# Notebook: a helical minibinder on ribosomal protein bL25

One histidine stands out at this site. It is the only one there, it lies on a strand, and it offers both a ring to pack against and nitrogens for hydrogen bonds. The target is the large ribosomal subunit protein bL25 from *Akkermansia muciniphila*, and the binder is a 74-residue helical protein. No binding was measured: the structures, and every verdict on binding, are a model's predictions.

Target sequence: MATSHSLKAETRACGSGNLKQLRSQGLVPGVVYGPGFDNVNIQVDAREFARMLASAVSEHILVALDINGKIVKVLLKEVQHNPITNACLHVDFQAVTDTTVIHSIVPVILEGDSAGVALGGVLDQTIHELAIICQVKDLPEAITADISGLKLGESLRITDLKLPSGVTTELAGDVIVAIVEAPRVSGEEAAPAAEEAVAEK

Starting binder sequence: SESERIRARMKEFLAEQMRMLDREERRIEARARAAGEGREANELRAELARVRRMKRLVYAMELMLWILELELDQ

Structure prediction before any mutation:
Amino acid sequence: MATSHSLKAETRACGSGNLKQLRSQGLVPGVVYGPGFDNVNIQVDAREFARMLASAVSEHILVALDINGKIVKVLLKEVQHNPITNACLHVDFQAVTDTTVIHSIVPVILEGDSAGVALGGVLDQTIHELAIICQVKDLPEAITADISGLKLGESLRITDLKLPSGVTTELAGDVIVAIVEAPRVSGEEAAPAAEEAVAEK
Amino acid sequence: SESERIRARMKEFLAEQMRMLDREERRIEARARAAGEGREANELRAELARVRRMKRLVYAMELMLWILELELDQ
Repeated sequence: MATSHSLKAETRACGSGNLKQLRSQGLVPGVVYGPGFDNVNIQVDAREFARMLASAVSEHILVALDINGKIVKVLLKEVQHNPITNACLHVDFQAVTDTTVIHSIVPVILEGDSAGVALGGVLDQTIHELAIICQVKDLPEAITADISGLKLGESLRITDLKLPSGVTTELAGDVIVAIVEAPRVSGEEAAPAAEEAVAEK
Repeated sequence: SESERIRARMKEFLAEQMRMLDREERRIEARARAAGEGREANELRAELARVRRMKRLVYAMELMLWILELELDQ
């Protein structure tokens, strides 16, 4: 499950006259929109918002937004920045439900000690992050794969990944995620596998 | 004052970092659009996500500098 943040917000009146006062109070104006949610103008504490931005590691920031006591699940969609004056920052949140379909990118974590690497092979992970499609409720923090059975010269492919329920990817199943390559053998650096082959004779 | 000069230099630095990241983001988006689907598209998507995360960090720093200026102006 992806980490969810929380943030307090208050509704605000629409109008340009409040912008200078919001800035003087350390507040960032924003809007919440989305299916089943009437558009609402909000304001959030600038320090709390900055902390949230700094702590977020995933492509999507899911926020439990407390709007005057009512909790709304939202995605952070856009942070507007004036490149010249930095005078106005605007934050766009999209209200979502657990069944909203999203596209995300998540890390691929290899678990276990490869049999091929134990024999002197070199593990080469070619896909470190995977683009996935899922509902908000199913969004994982990472995709894990067990490589303990991966031998010299073998590869782990997309079809070998254990995708959580509800998670799909657009990559073809034959795309290589990781491979254990045989080491380059020199006379002094013969690996145990090379010695083992000779021993069999 | 010296403090004001330092803050002005910091603001300029962050703005330049944001402009650089914007250019990089646009470059990666164009390449991803051209790549279609598959391994290359996945890697470009990952690179794009990393750039966007860096932009969020710069935004956070700019916001904290703005808050600091509000406090000092008081």

That histidine is the target's H81. In the starting design, the binder's Y59 and E62 both met it. Nearly all of the contacts came from the binder's helix 2, which ran from the target's V175 and E129, past the V57–E59 loop, to A46 and R47. Each mutant below was built on the best design so far.

## The end of helix 2, near A46 and R47

The first mutant was R39F/L63K/I67H. R39 had lain against the target's V175, L63 against F49 and A50, and I67 against A46 and R47. The R39F/L63K/I67H mutant was dropped, as it was predicted to bind the target far worse. The model could not place it reliably, so there were no new contacts to read. A charged lysine facing F49 and A50 probably suited that greasy patch poorly, though the three changes cannot be separated.

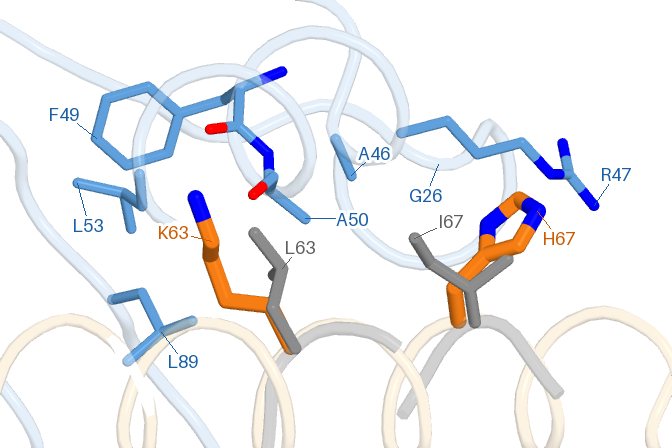
L63K and I67H near the target's A46, R47, F49 and A50, with the old side chains in gray, the new ones in orange and the target's residues in blue. The close-ups each come from a single predicted structure, whose polar contacts are dashed; only those that persist from model to model count as bonds in the text.

N42F/R56G/I67W came next. The side chain of N42 had hydrogen-bonded to the backbone of E129 and A131, and that of R56 to the backbone of S58 and E59. I67 still covered A46 and R47. Carrying N42F/R56G/I67W, the binder was predicted to be severely impaired in binding compared with the best design so far. Again no dependable pose emerged. Neither phenylalanine nor glycine has a side chain that can replace those hydrogen bonds, which may have contributed.

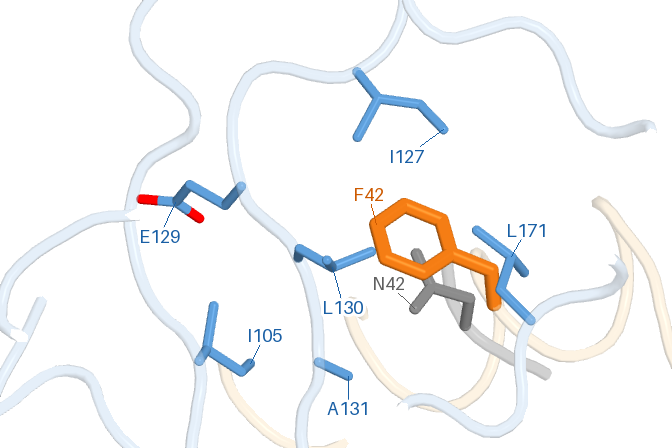
N42F beside the target's E129, L130, A131 and L171.

R56G/E71D paired the glycine with a shorter acid at E71, which had formed a salt bridge with the target's R47. Predicted affinity following R56G/E71D turned out lower. D71 kept its salt bridge, while G56 only grazed L53. Elsewhere N42 reached L130, A49 met I105 and R52 paired with E59. The likeliest cost was the loss of R56's side chain, which those gains did not offset.

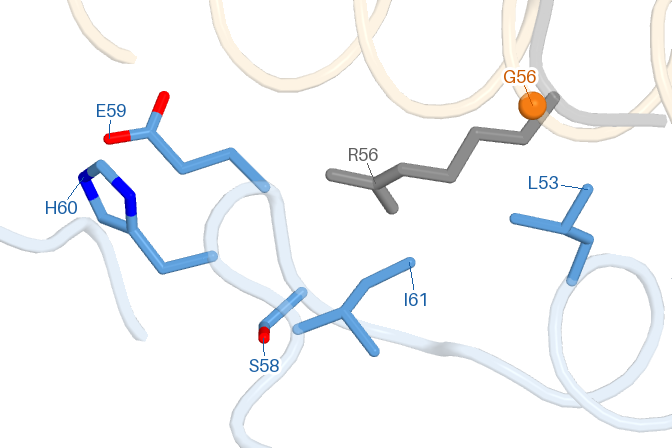
R56G beside the target's L53, S58, E59 and I61.

I67Y/E71D changed two neighbours of R47 together: I67, which also covered A46, and E71, its salt-bridge partner. The I67Y/E71D mutant was dropped, with weaker binding predicted. Y67 lay against G26 and R47 but no longer A46, and D71 had only slight contact with R47. Since D71 had held R47 in the previous mutant, the bulkier tyrosine may have disturbed the pairing.

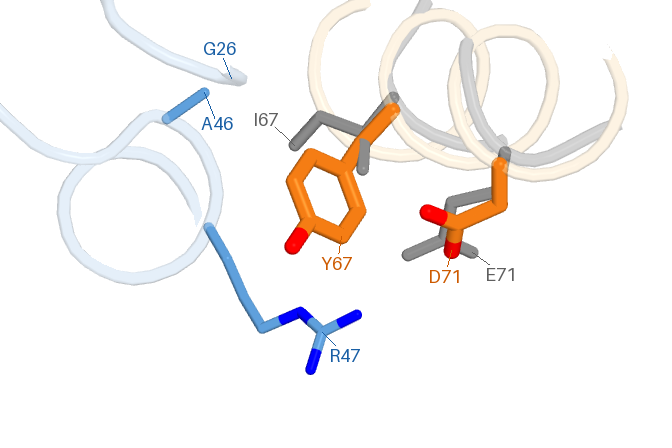
I67Y and E71D around the target's G26, A46 and R47.

E43S/E71I altered E43, which had made light contact with T126 through E129, and E71, again the partner of R47. Carrying E43S/E71I, the binder was impaired in predicted binding relative to the best design so far. Neither new side chain held a steady contact, and Y59 lost its hydrogen bond to the backbone of V79. Isoleucine has no charge to pair with R47, a plausible part of the cost.

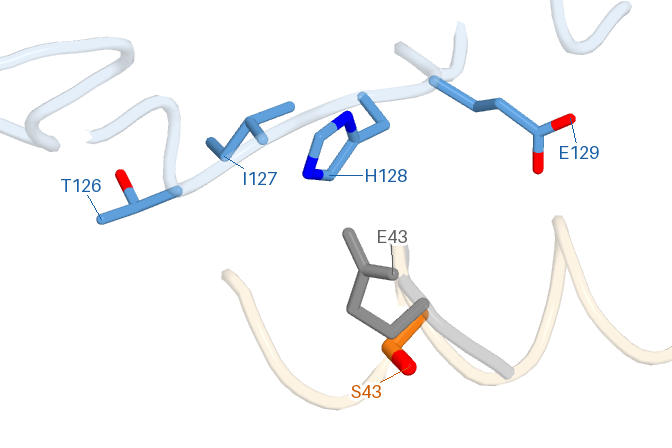
E43S near the target's T126, I127, H128 and E129.

E37K/L57Y/I67F spread its changes widely. E37, in a loop, had brushed the target's E170; L57 had covered A54; I67 had covered A46 and R47. Predicted affinity following E37K/L57Y/I67F turned out lower. K37 now lay along E170 and Y57 stayed on A54, but F67 kept only R47, and A60 lost A54. As with tyrosine, a flat aromatic ring at 67 seems to have covered A46 less well than isoleucine.

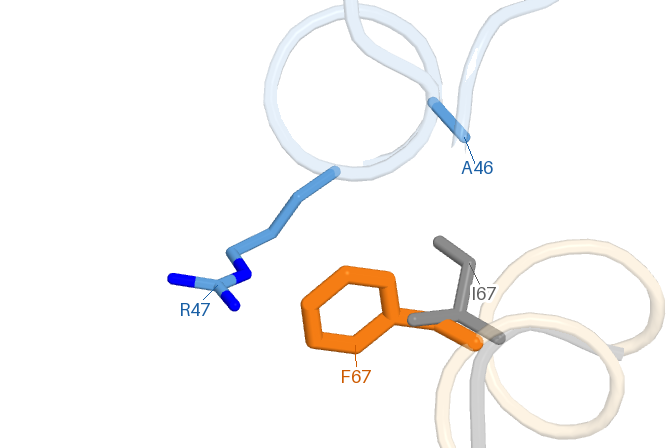
I67F beside the target's A46 and R47.

## The middle of helix 2, from E129 to V79

R56I/A60Y/L70E replaced R56, bonded to the S58 and E59 backbone; A60, set against A54; and L70, set against S24. The R56I/A60Y/L70E mutant was dropped, being predicted to bind worse. I56 moved to V79, Y60 covered A50 and A54, and E70 made only passing contact with R23 and S24. R53 gained a salt bridge with E129 but left V57, R39 left V175, and Y59 exchanged its V79 hydrogen bond for F49 and L53. Isoleucine cannot hydrogen-bond through its side chain, which may explain part of the drop.

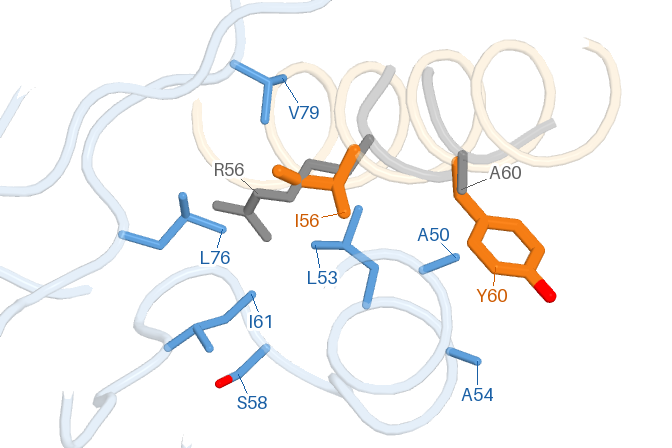
R56I and A60Y near the target's A50, L53, A54, I61 and V79.

N42S/R53A shortened two polar side chains: N42, bonded to the backbone of E129 and A131 and resting on L171, and R53, bonded to the backbone of V57. Carrying N42S/R53A, the binder was predicted to bind far less well than the best design so far. S42 kept L171 but not the hydrogen bonds, and A53 had no steady contact. R56 gained L53, while A46 lost I105 and E129. Two shorter side chains probably left the target's backbone groups unsatisfied.

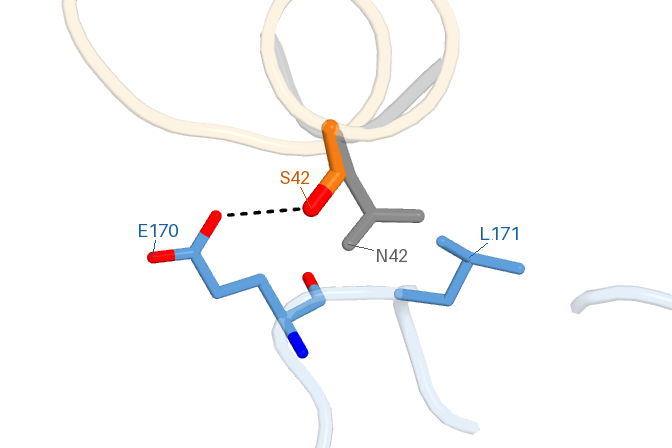
N42S beside the target's E170 and L171, with the old binder laid onto the new pose.

N42L/Y59A returned to N42 and added Y59, which had bonded to the backbone of V79 and packed against V79 and H81. Predicted affinity following N42L/Y59A turned out much lower. L42 kept L171 without any hydrogen bond, and A59 did little more than graze L53. R52 paired with E59 and R56 met L53, but A46 lost I105. Greasy contact alone seems a poor substitute for N42's polar one, though Y59A may have cost as much.

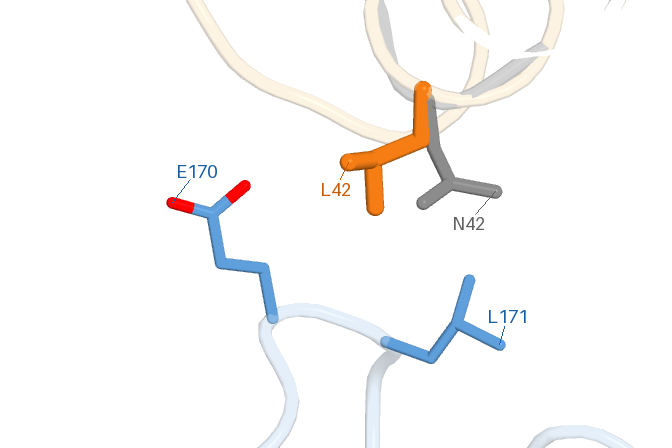
N42L beside the target's E170 and L171, with the old binder laid onto the new pose.

A15R/R56Y changed A15, on helix 1 and without steady target contact, and R56, with its bonds to the S58 and E59 backbone and its packing on I61. The A15R/R56Y mutant was kept, as it was predicted to bind the target better, and both changes were carried forward. R15 reached N86. Y56 spread over L53, E59, I61 and L76 and kept a hydrogen bond to the backbone of E59. A49 also met I105, R52 paired with E59, and R53 touched S58. Tyrosine probably suits this spot because it is both broad and polar, though R15 may share the credit.

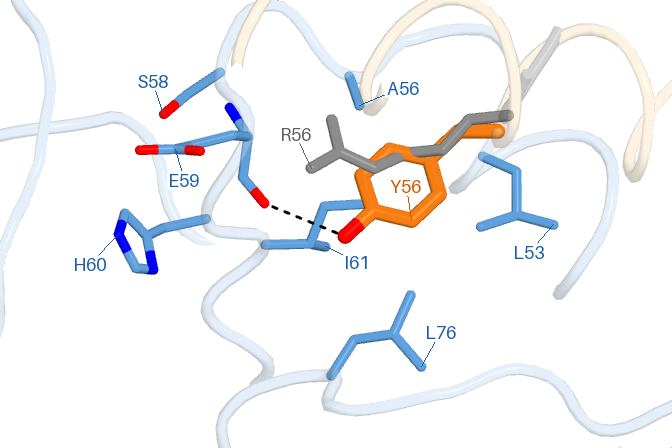
R56Y among the target's L53, E59, I61 and L76.

## Around the V57 loop, H81 and the alanine patch

R53I/E62M was built on that new best design. There R53 lay against V57 and S58, and E62 hydrogen-bonded to N86. Carrying R53I/E62M, the binder was predicted to be severely impaired in binding. The model gave no trustworthy pose. Both changes removed charge and hydrogen-bonding ability, which may have hurt, but no contacts remain to test this.

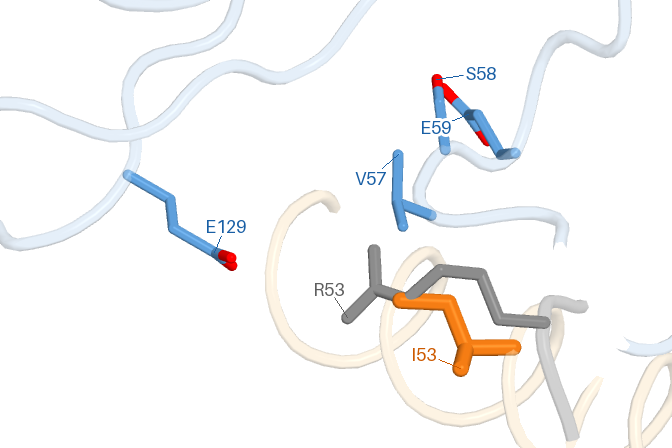
R53I near the target's V57, S58, E59 and E129, with the mutant laid onto the earlier pose.

Y59T/E62Q/I67L touched Y59, on V79 and H81; E62, bonded to N86; and I67, on A46 and R47. Predicted affinity following Y59T/E62Q/I67L turned out higher, so all three changes were carried forward. T59 packed against L53 and H81 and hydrogen-bonded to H81. Q62 had only light contact with H81 and N86, while L67 covered the same two residues as before. Threonine, small yet polar, may suit H81 well, but the gain belongs to the three changes jointly.

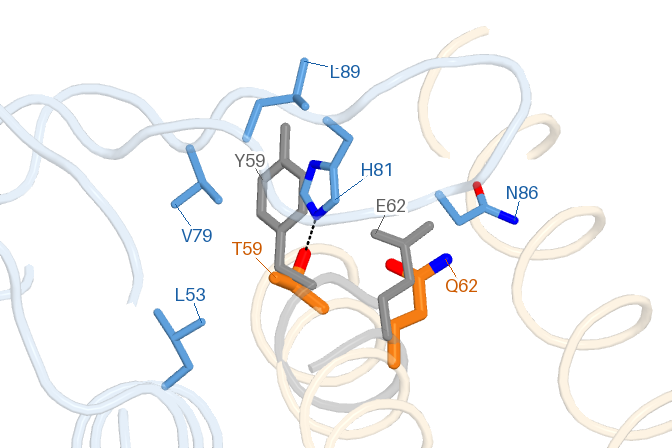
Y59T and E62Q around the target's L53, V79, H81 and N86.

N42M/R52K/Y56V altered N42, on the E129 and A131 backbone; R52, in its salt bridge with E59; and Y56, on L53, E59, I61 and L76. The N42M/R52K/Y56V mutant was dropped, with far weaker binding predicted. K52 held its salt bridge, but M42 had no steady contact and V56 kept only L53 and I61. Q62 bonded to H81 and W66 reached A87, while R15, R45 and A49 lost N86, E170 and E59. The lost hydrogen bonds at 42 and 56 are the likeliest cause.

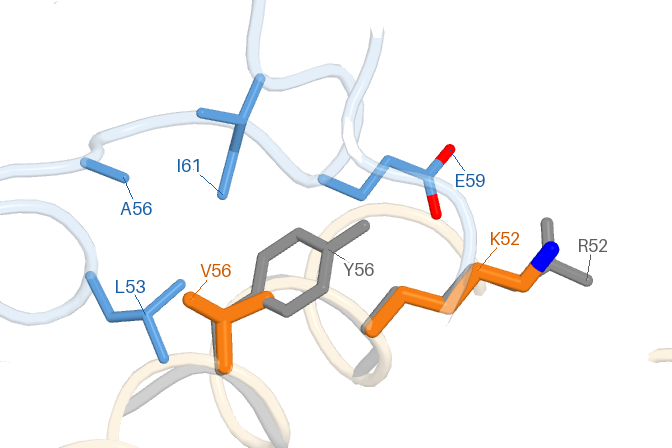
Y56V and R52K near the target's L53, E59 and I61, with the old binder laid onto the new pose.

R15Q/A60V changed R15, which rested on N86, and A60, which sat against A50, L53 and A54. Carrying R15Q/A60V, the binder was predicted to bind far worse than the best design so far. No reliable pose was found, so the contacts cannot explain the result. Valine's extra bulk may have crowded the alanine patch.

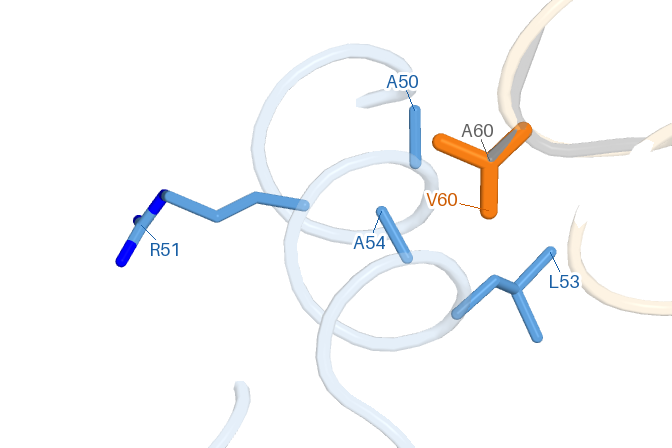
A60V against the target's A50, L53 and A54, with the mutant laid onto the earlier pose.

R53G/L63Y changed R53, on V57 and S58, and L63, on F49, A50 and C88. Predicted affinity following R53G/L63Y turned out much lower. Y63 kept its three partners and added V79, but G53 touched nothing steadily. R15 bonded to the backbone of P83 and W66 met V28, while R45 lost E170 and Y56 lost its packing on E59. The missing arginine side chain is the more visible loss.

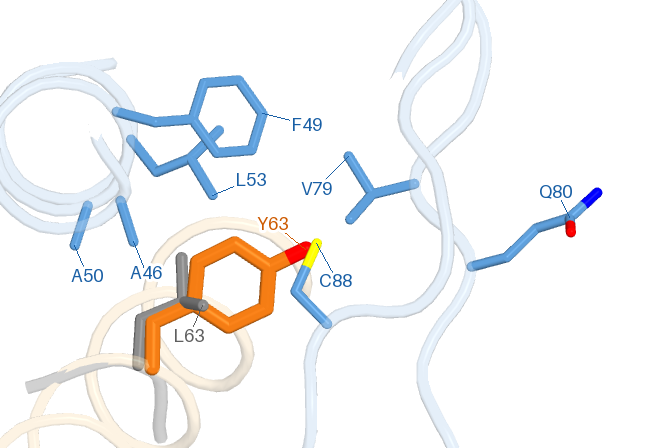
L63Y among the target's F49, A50, V79 and C88.

## The complete interface

The best design overall was the one carrying A15R, R56Y, Y59T, E62Q and I67L, predicted to bind better than the start.

Final binder sequence: SESERIRARMKEFLREQMRMLDREERRIEARARAAGEGREANELRAELARVRRMKYLVTAMQLMLWLLELELDQ

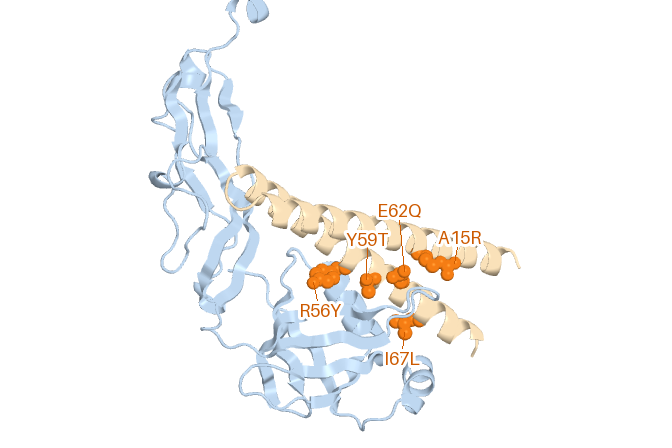
The whole final complex, with the target in pale blue, the binder in pale orange and the side chains that differ from the start as orange spheres.

## What this target wants from a binder

The predictions favor a helix that offers polar side chains to the target's backbone and small or greasy ones to its helices. Most changes came in groups, so these are leanings rather than rules.

Position 42 wants asparagine, for the backbone of E129 and A131; phenylalanine, serine, leucine and methionine all appeared in much weaker mutants. Position 53 wants arginine beside V57 and S58, as alanine, isoleucine and glycine fared no better. Position 56 favors tyrosine, which joins broad packing to a hydrogen bond with E59's backbone; glycine, isoleucine and valine lack that bond.

Near H81, threonine at 59 looks suitable and alanine does not. Position 60 is best left as alanine against A50, L53 and A54, and 63 as leucine against F49 and A50. Position 67 favors a branched greasy side chain, isoleucine or leucine, over A46 and R47, rather than an aromatic ring or histidine. Glutamate at 71 is the safer partner for R47, since aspartate held it only once. Arginine at 15 may help through N86, but no mutant tested it alone.